Shaping a nanobody against a PqqD family protein

The target is a PqqD family protein from Nocardiopsis: MNMVAYIPSESVKFVLQQDGGMLLDLSNGHFYGLNPTSALLWNALIGGTDPEELTENLSAETGADPQIVKADVTRLVQDLCERGLLSPEGE

The starting binder is a nanobody: EVQLVESGGGLVEAGGSLRLSCVASGLTFSDYPVAWFRQVPGQEREFVSHIFRKSGFAYYADSVKGRFTISRDNAKNAMYLQMNELKPDDTAVYYCAAFDPSPAFWRFDKDALFWGQGTQVTVSS

Backbone model:
Amino acid sequence: MNMVAYIPSESVKFVLQQDGGMLLDLSNGHFYGLNPTSALLWNALIGGTDPEELTENLSAETGADPQIVKADVTRLVQDLCERGLLSPEGE
Amino acid sequence: EVQLVESGGGLVEAGGSLRLSCVASGLTFSDYPVAWFRQVPGQEREFVSHIFRKSGFAYYADSVKGRFTISRDNAKNAMYLQMNELKPDDTAVYYCAAFDPSPAFWRFDKDALFWGQGTQVTVSS
Repeated sequence: MNMVAYIPSESVKFVLQQDGGMLLDLSNGHFYGLNPTSALLWNALIGGTDPEELTENLSAETGADPQIVKADVTRLVQDLCERGLLSPEGE
Repeated sequence: EVQLVESGGGLVEAGGSLRLSCVASGLTFSDYPVAWFRQVPGQEREFVSHIFRKSGFAYYADSVKGRFTISRDNAKNAMYLQMNELKPDDTAVYYCAAFDPSPAFWRFDKDALFWGQGTQVTVSS
């Protein structure tokens, strides 16, 4: 098992714009803002891109340190999962 | 010192219109995500509208969609809410809020950096 796909909660709606994103959790009525990087990551994750590929792409595009990017991507995915907005496929 | 100051509230008959303003000092509105909220005493704050700082895309709660229009004027460091076809259910204190865009994500109703003091809107039947 060297890849994990993620799916959004069925209750979550997503809006993507050039300067960020927005998530609405219909199960509880909470609205979330996403910074531009996080909005793109959400979109790619729910489109099937795994976190390691995301890290590589983002590091290359921004020139940021890959280890820092990896930690940030991991933290975001964990935070989204903990809030019930995102889950690993098959869980 | 950062201040967000709402104005433009008042008493209006159902079907009427009001235009709310939020003017910021001590921060540059174009750098921040901004939103309008409202609150009826004894209830939690309710999201009304958000406008993205660069794209200008506006999102609205279903209860106000089609009647309210959010806008911003970065030259005046201001955000506006045009409220048309007002209903008694729109009676509330209206607040503007600004958010820190640097976190990966935030909750609109909980994580505002700054809130205004509020402006009362009262819609008579």

The site spans the target's strands and loops from Val15 to Asn35, together with helix residues Ser38, Leu76, Asp79, Leu80 and Arg83. The binder's CDR2 loop lies around target Gln17, Asp19 and Met22, while CDR3 runs along target His30 to Asn35 and reaches the helices. Numbering is sequential along each chain, with no antibody scheme.

Every structure and effect here comes from computing and comparing predicted complexes, and none is measured. Each round makes a substitution in the template, meaning the best binder design so far.

1. Q: Does arginine in place of Phe105 loosen the binder's hold? A: Yes, the predicted hold is reduced. This CDR3 phenylalanine rests against target Tyr32, Leu34, Leu76, Asp79, Leu80 and Arg83. The arginine variant cannot be placed reliably, so its contacts are unknown, but a positive charge probably sits poorly among leucines and beside another arginine. The starting design remains the template.

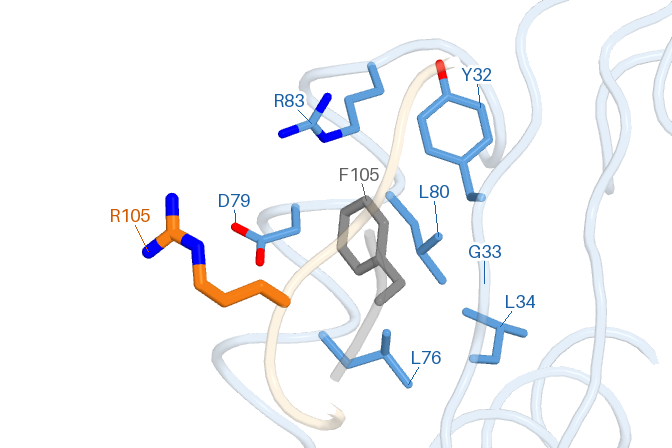
Arginine (orange) in place of binder Phe105 (gray), with target residues including Tyr32, Leu34, Leu80 and Arg83 in blue. Here and below, any dashes link polar atoms that lie close in one sampled model; the description keeps to bonds found in a majority of the models.

2. Q: What's the likely effect of leucine in place of Phe105? A: A predicted gain in binding. Leucine keeps the ring's contacts with target Tyr32, Leu34, Leu80 and Arg83, though it no longer reaches Leu76 or Asp79. A smaller hydrophobic side chain may settle more comfortably between strand and helix, even while touching less. Leu105 joins the template.

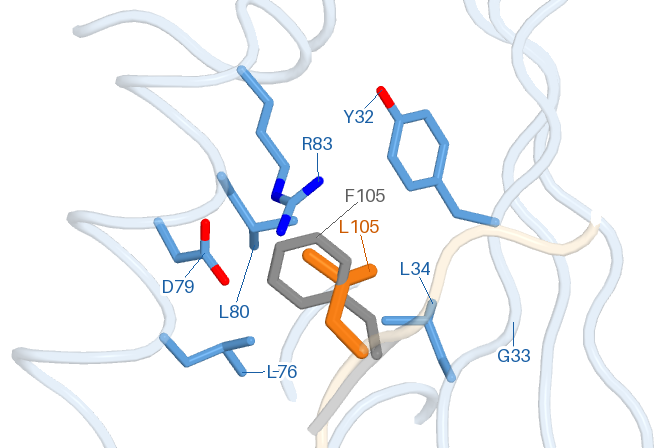
Leucine in place of binder Phe105, with target residues including Tyr32, Leu34, Leu80 and Arg83.

3. Q: Would you keep or drop phenylalanine in place of Ser55? A: Drop it; predicted binding suffers badly. This CDR2 serine sits against target Gln17 and hydrogen bonds to it. The variant gives no trustworthy arrangement to inspect, but phenylalanine has no hydroxyl to offer, and its ring may be too bulky for the spot.

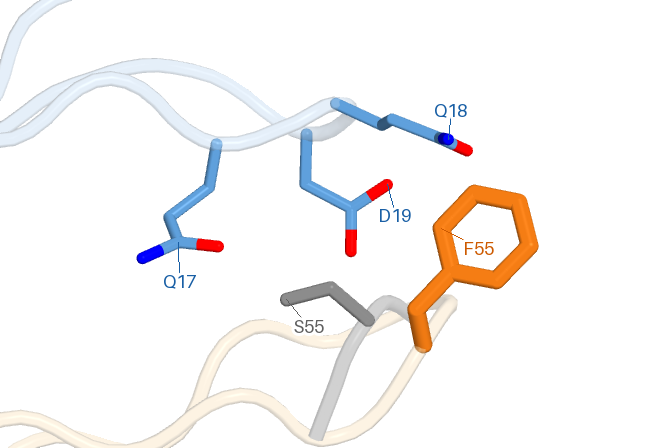
Phenylalanine in place of binder Ser55, with target Gln17, Gln18 and Asp19.

4. Q: What is the expected outcome of leucine in place of Ser55? A: Binding is expected to diminish. Leucine trades the serine's contacts with target Gln17 for packing against Gln18 and a backbone hydrogen bond to Asp19. Binder Phe52 and Phe57 also lose touch with target Val15, suggesting that the larger side chain shifts the loop. Ser55 stays.

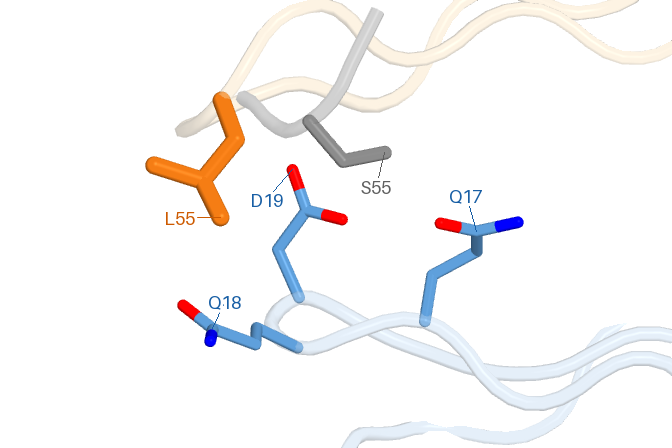
Leucine in place of binder Ser55, with target Gln17, Gln18 and Asp19.

5. Q: Does tyrosine in place of Phe99 make a weaker or stronger partner? A: Much stronger, the prediction says. Neither residue at this CDR3 position touches the target consistently, so the contacts don't explain the gain. The added hydroxyl might help hold the loop in a useful shape, though that is conjecture. The template now carries Tyr99 and Leu105.

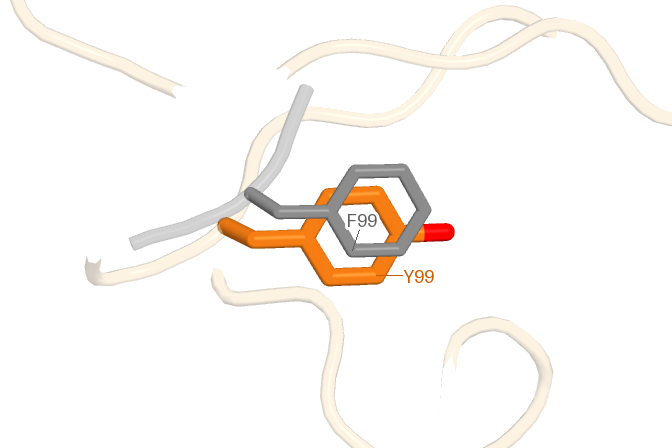
Tyrosine in place of binder Phe99, with no target residue near enough to show.

6. Q: Does valine in place of Phe52 reduce the hold on the target? A: Yes, the computed hold falls sharply. The CDR2 ring spreads across target Val15, Gln17, Asp19, Gly20, Gly21 and Met22, whereas valine reaches only Gln17. Binder Ser55 also loses its hydrogen bond and packing with target Gln17, and binder Phe57 parts from target Val15. Glycines leave the backbone exposed, and a flat ring probably covers it far better. Phe52 stays.

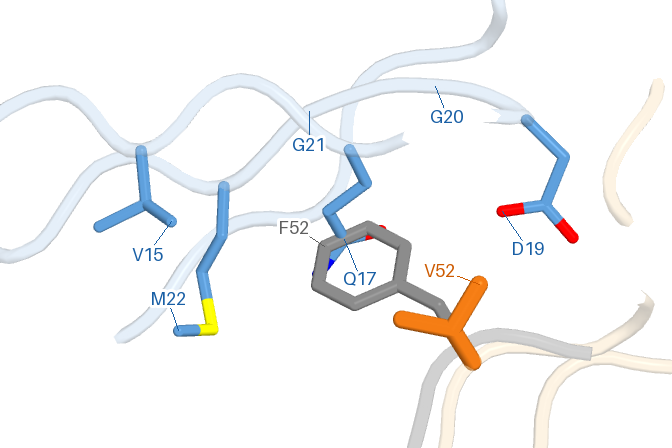
Valine in place of binder Phe52, with target Val15, Gln17 and Asp19 through Met22.

7. Q: What is lysine in place of Arg107 likely to do? A: A large loss of binding is predicted. Like the CDR3 arginine, lysine hydrogen bonds to target His30 and lies against His30 and Tyr32. Elsewhere, however, binder Ser102 and Pro103 lose their backbone hydrogen bonds to target Asn35, and binder Phe52 leaves target Val15. Charge alone seems insufficient; arginine's broad, flat tip may help position the loop. The template keeps Arg107.

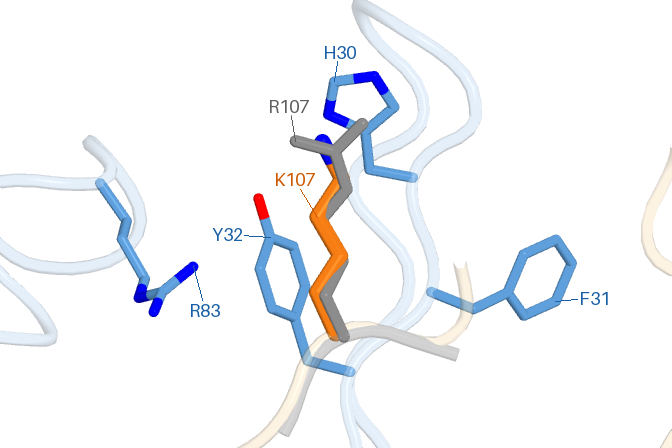
Lysine in place of binder Arg107, with target His30, Phe31, Tyr32 and Arg83.

8. Q: Is serine in place of Asp31 one to keep or drop? A: Either way; predicted binding hardly shifts. This CDR1 position has no lasting contact with the target before or after, which may be why removing its charge matters little. The template is unchanged.

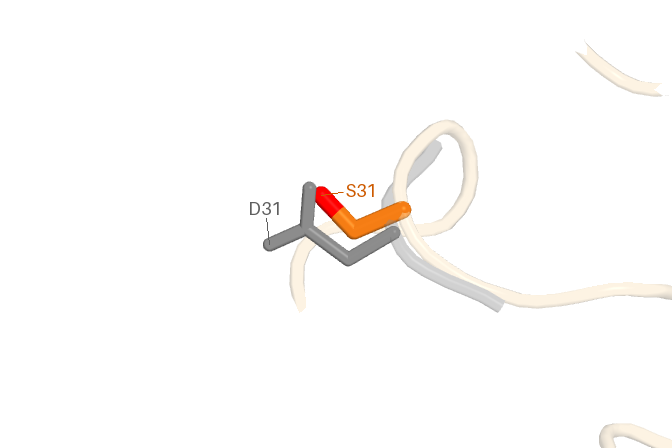
Serine in place of binder Asp31, with no target residue near enough to show.

9. Q: What should we expect from threonine in place of Ser102? A: About the same binding, as modelled. Both residues hydrogen bond to target Asn35 through the CDR3 backbone, so the extra methyl group apparently has little to add or disturb. Ser102 remains.

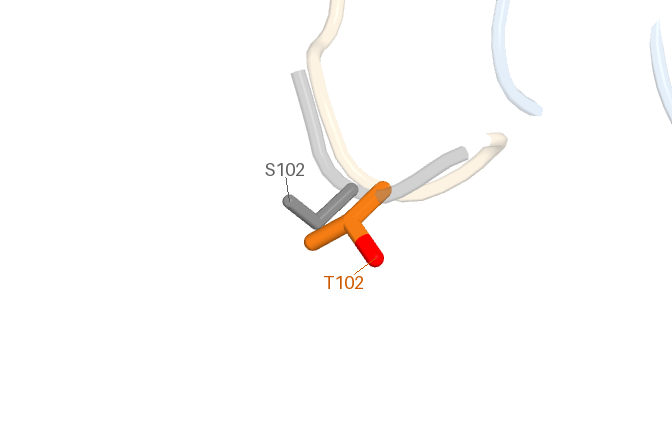
Threonine in place of binder Ser102, with no target residue near enough to show.

10. Q: Is the binder weaker or stronger with glutamine in place of Phe108? A: Far weaker, by prediction. The CDR3 phenylalanine nestles against target Met22, Phe31, Tyr32 and Gly33, and its backbone hydrogen bonds to that of Phe31. Glutamine preserves all this except the Met22 contact, while binder Tyr59 loses target Leu24. A polar amide is probably a poor match for this hydrophobic patch, and the substitution is dropped.

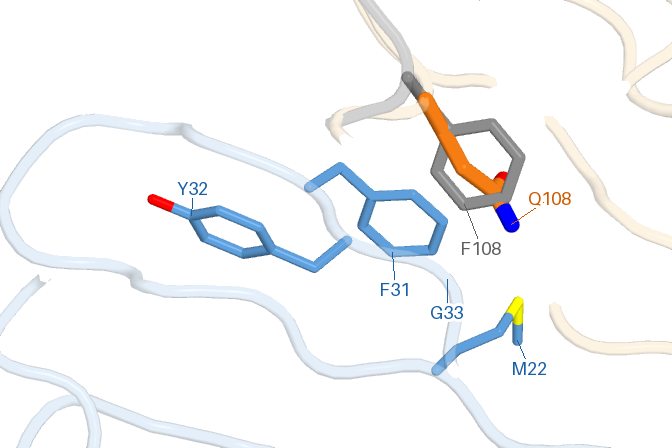
Glutamine in place of binder Phe108, with target Met22, Phe31, Tyr32 and Gly33.

11. Q: Does leucine in place of Phe52 lessen the binder's grip? A: Yes, the predicted grip is much reduced. Leucine touches target Gln17, Asp19 and Gly20 but misses Val15, Gly21 and Met22. Binder Ser55 abandons target Gln17 to hydrogen bond with Asp19, and binder Arg53 loses its backbone bond to that aspartate. As with valine, hydrophobicity seems no substitute for the ring's breadth. Phe52 is retained.

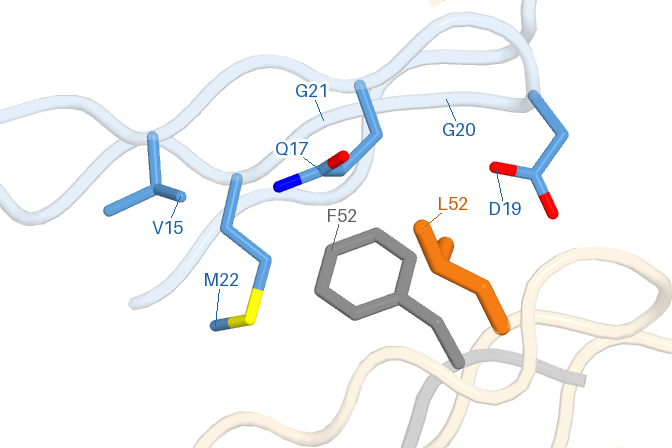
Leucine in place of binder Phe52, with target Val15, Gln17 and Asp19 through Met22.

12. Q: What's the likely effect of valine in place of Trp106? A: A steep loss in computed binding. This CDR3 tryptophan lies along target Gly33, Leu34 and Asn35. Valine keeps the hydrogen bond between its own backbone and that of Gly33, but packs against the glycine alone. It seems too short to cover this stretch, so Trp106 stays.

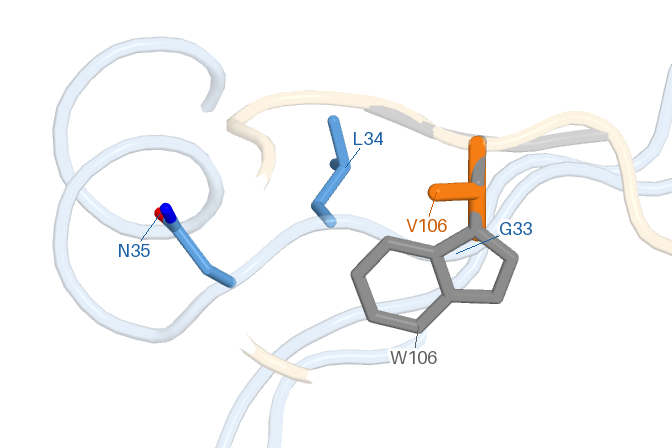
Valine in place of binder Trp106, with target Gly33, Leu34 and Asn35.

13. Q: With Tyr99 now in the template, would you keep or drop leucine in place of Ser55? A: Drop it; modelled binding suffers greatly. Leucine again exchanges the serine's hydrogen bond and packing at target Gln17 for contact with Gln18, this time with no backbone bond to Asp19. Binder His50 loses target Met22, and binder Phe52 loses target Val15. All the replacements tried here suggest a need for something small and polar.

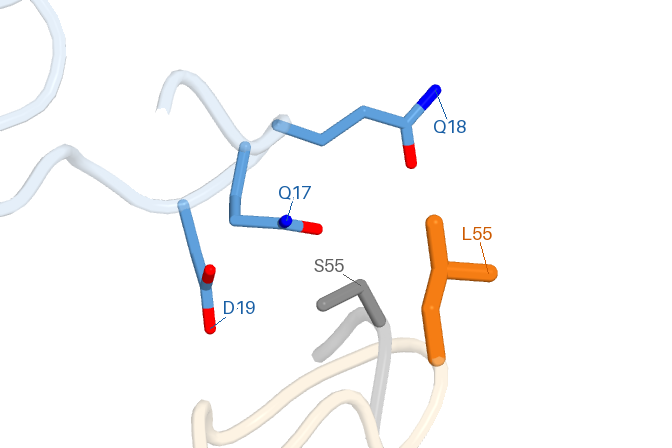
Leucine in place of binder Ser55, with target Gln17, Gln18 and Asp19.

14. Q: What is the expected outcome of leucine in place of Phe57? A: Binding is expected to fall a long way. The CDR2 ring spans target Val15 and Gln17, while leucine meets only Gln17, and binder Ser55 stops packing against that glutamine. The ring may both cover the valine and support its neighbour in the loop. The template keeps Phe57.

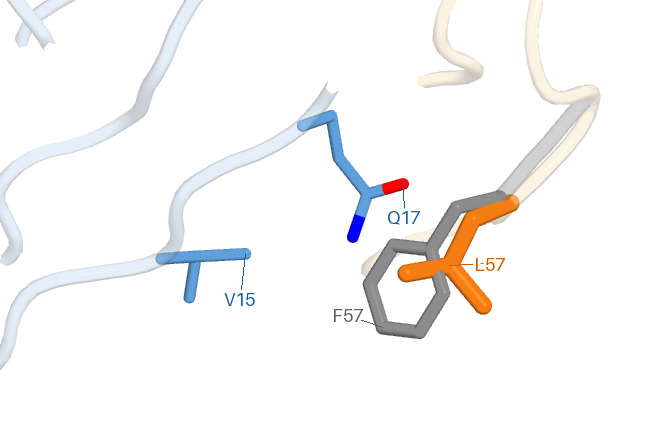
Leucine in place of binder Phe57, with target Val15 and Gln17.

15. Q: Does tyrosine in place of Phe108 give a weaker or stronger partner? A: Weaker, it appears from the prediction. Tyrosine retains the packing with target Met22, Phe31, Tyr32 and Gly33 and the backbone bond to Phe31, but binder Phe52 loses target Met22. Together with the glutamine result, this suggests that the patch favors a ring without added polarity. Phe108 remains.

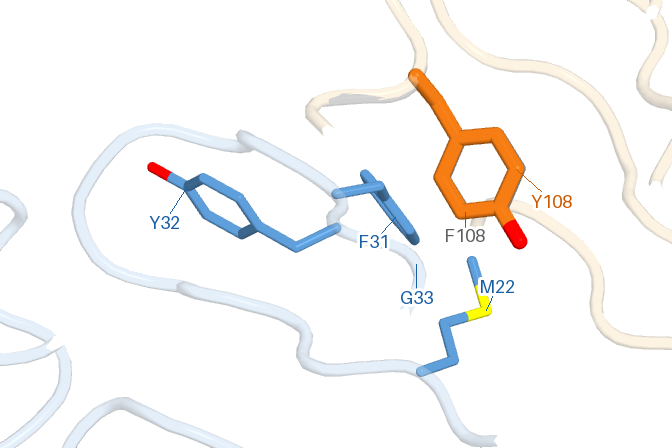
Tyrosine in place of binder Phe108, with target Met22, Phe31, Tyr32 and Gly33.

16. Q: Does lysine in place of Ala58 loosen the hold? A: No, the predicted hold is essentially unaffected. Neither residue at this CDR2 position engages the target steadily. Binder Phe52 loses contact with target Gly20, apparently at little cost. With nothing gained, the template keeps Ala58.

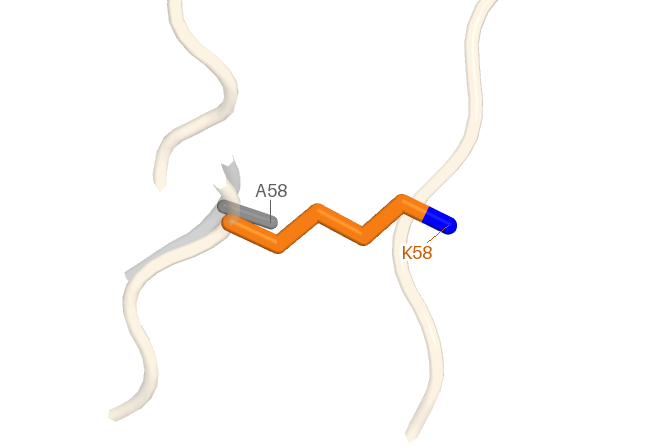
Lysine in place of binder Ala58, with no target residue near enough to show.

17. Q: What is phenylalanine in place of Arg107 likely to do? A: A large drop in binding is predicted. The ring still lies against target His30 and Tyr32, but the hydrogen bond to His30 is gone. Since lysine keeps that bond and also fares badly, this position may need arginine's combination of reach, flatness and hydrogen bonding. Arg107 stays.

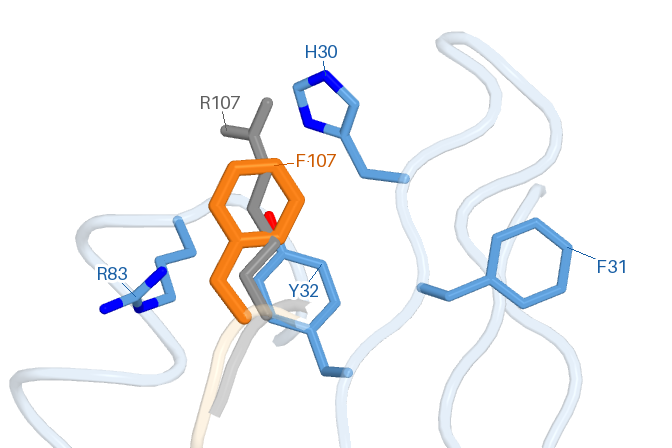
Phenylalanine in place of binder Arg107, with target His30, Phe31, Tyr32 and Arg83.

The best design overall has tyrosine in place of Phe99 and leucine in place of Phe105. Its interface is modelled with confidence, and it is predicted to bind far better than the starting nanobody.

Its sequence is: EVQLVESGGGLVEAGGSLRLSCVASGLTFSDYPVAWFRQVPGQEREFVSHIFRKSGFAYYADSVKGRFTISRDNAKNAMYLQMNELKPDDTAVYYCAAYDPSPALWRFDKDALFWGQGTQVTVSS

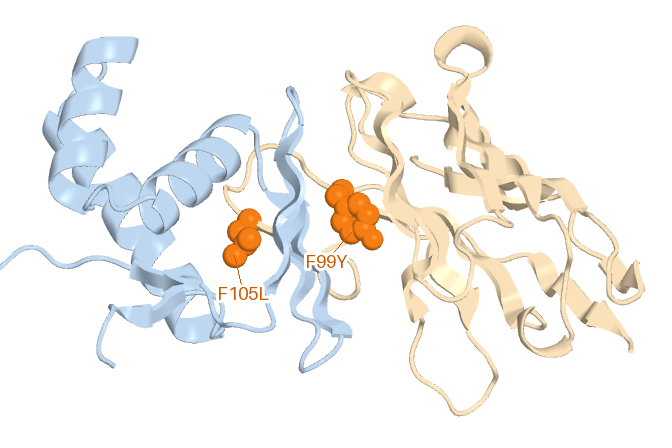
The whole final complex, with the target in pale blue, the binder in pale orange, and binder side chains Tyr99 and Leu105 as orange spheres.

So what does this target want? In CDR2, the predictions favor aromatic rings around a small polar residue: binder Phe52 across the target's Gly20 and Gly21 region, binder Phe57 on target Val15, and binder Ser55 hydrogen bonded to target Gln17. Binder Phe47, His50 and Tyr59 add packing around target Met22, though their preferences are untested.

In CDR3, the predictions favor backbone hydrogen bonds to target Phe31, Gly33 and Asn35, supported by well-matched binder side chains. These are a medium-sized hydrophobic leucine at 105, a broad tryptophan at 106, arginine at 107 and a nonpolar phenylalanine at 108. Tyrosine is strongly favored at 99, so positions without steady target contact deserve attention too, although the substitutions at binder 31 and 58, like that at 102, make little difference.

The predictions argue against trading the binder's rings at 52, 57 or 106 for smaller aliphatic side chains, putting hydrophobic bulk at 55, or adding positive charge at 105 or polarity at 108. Even a seemingly conservative substitution, such as lysine in place of Arg107, can carry a large predicted cost.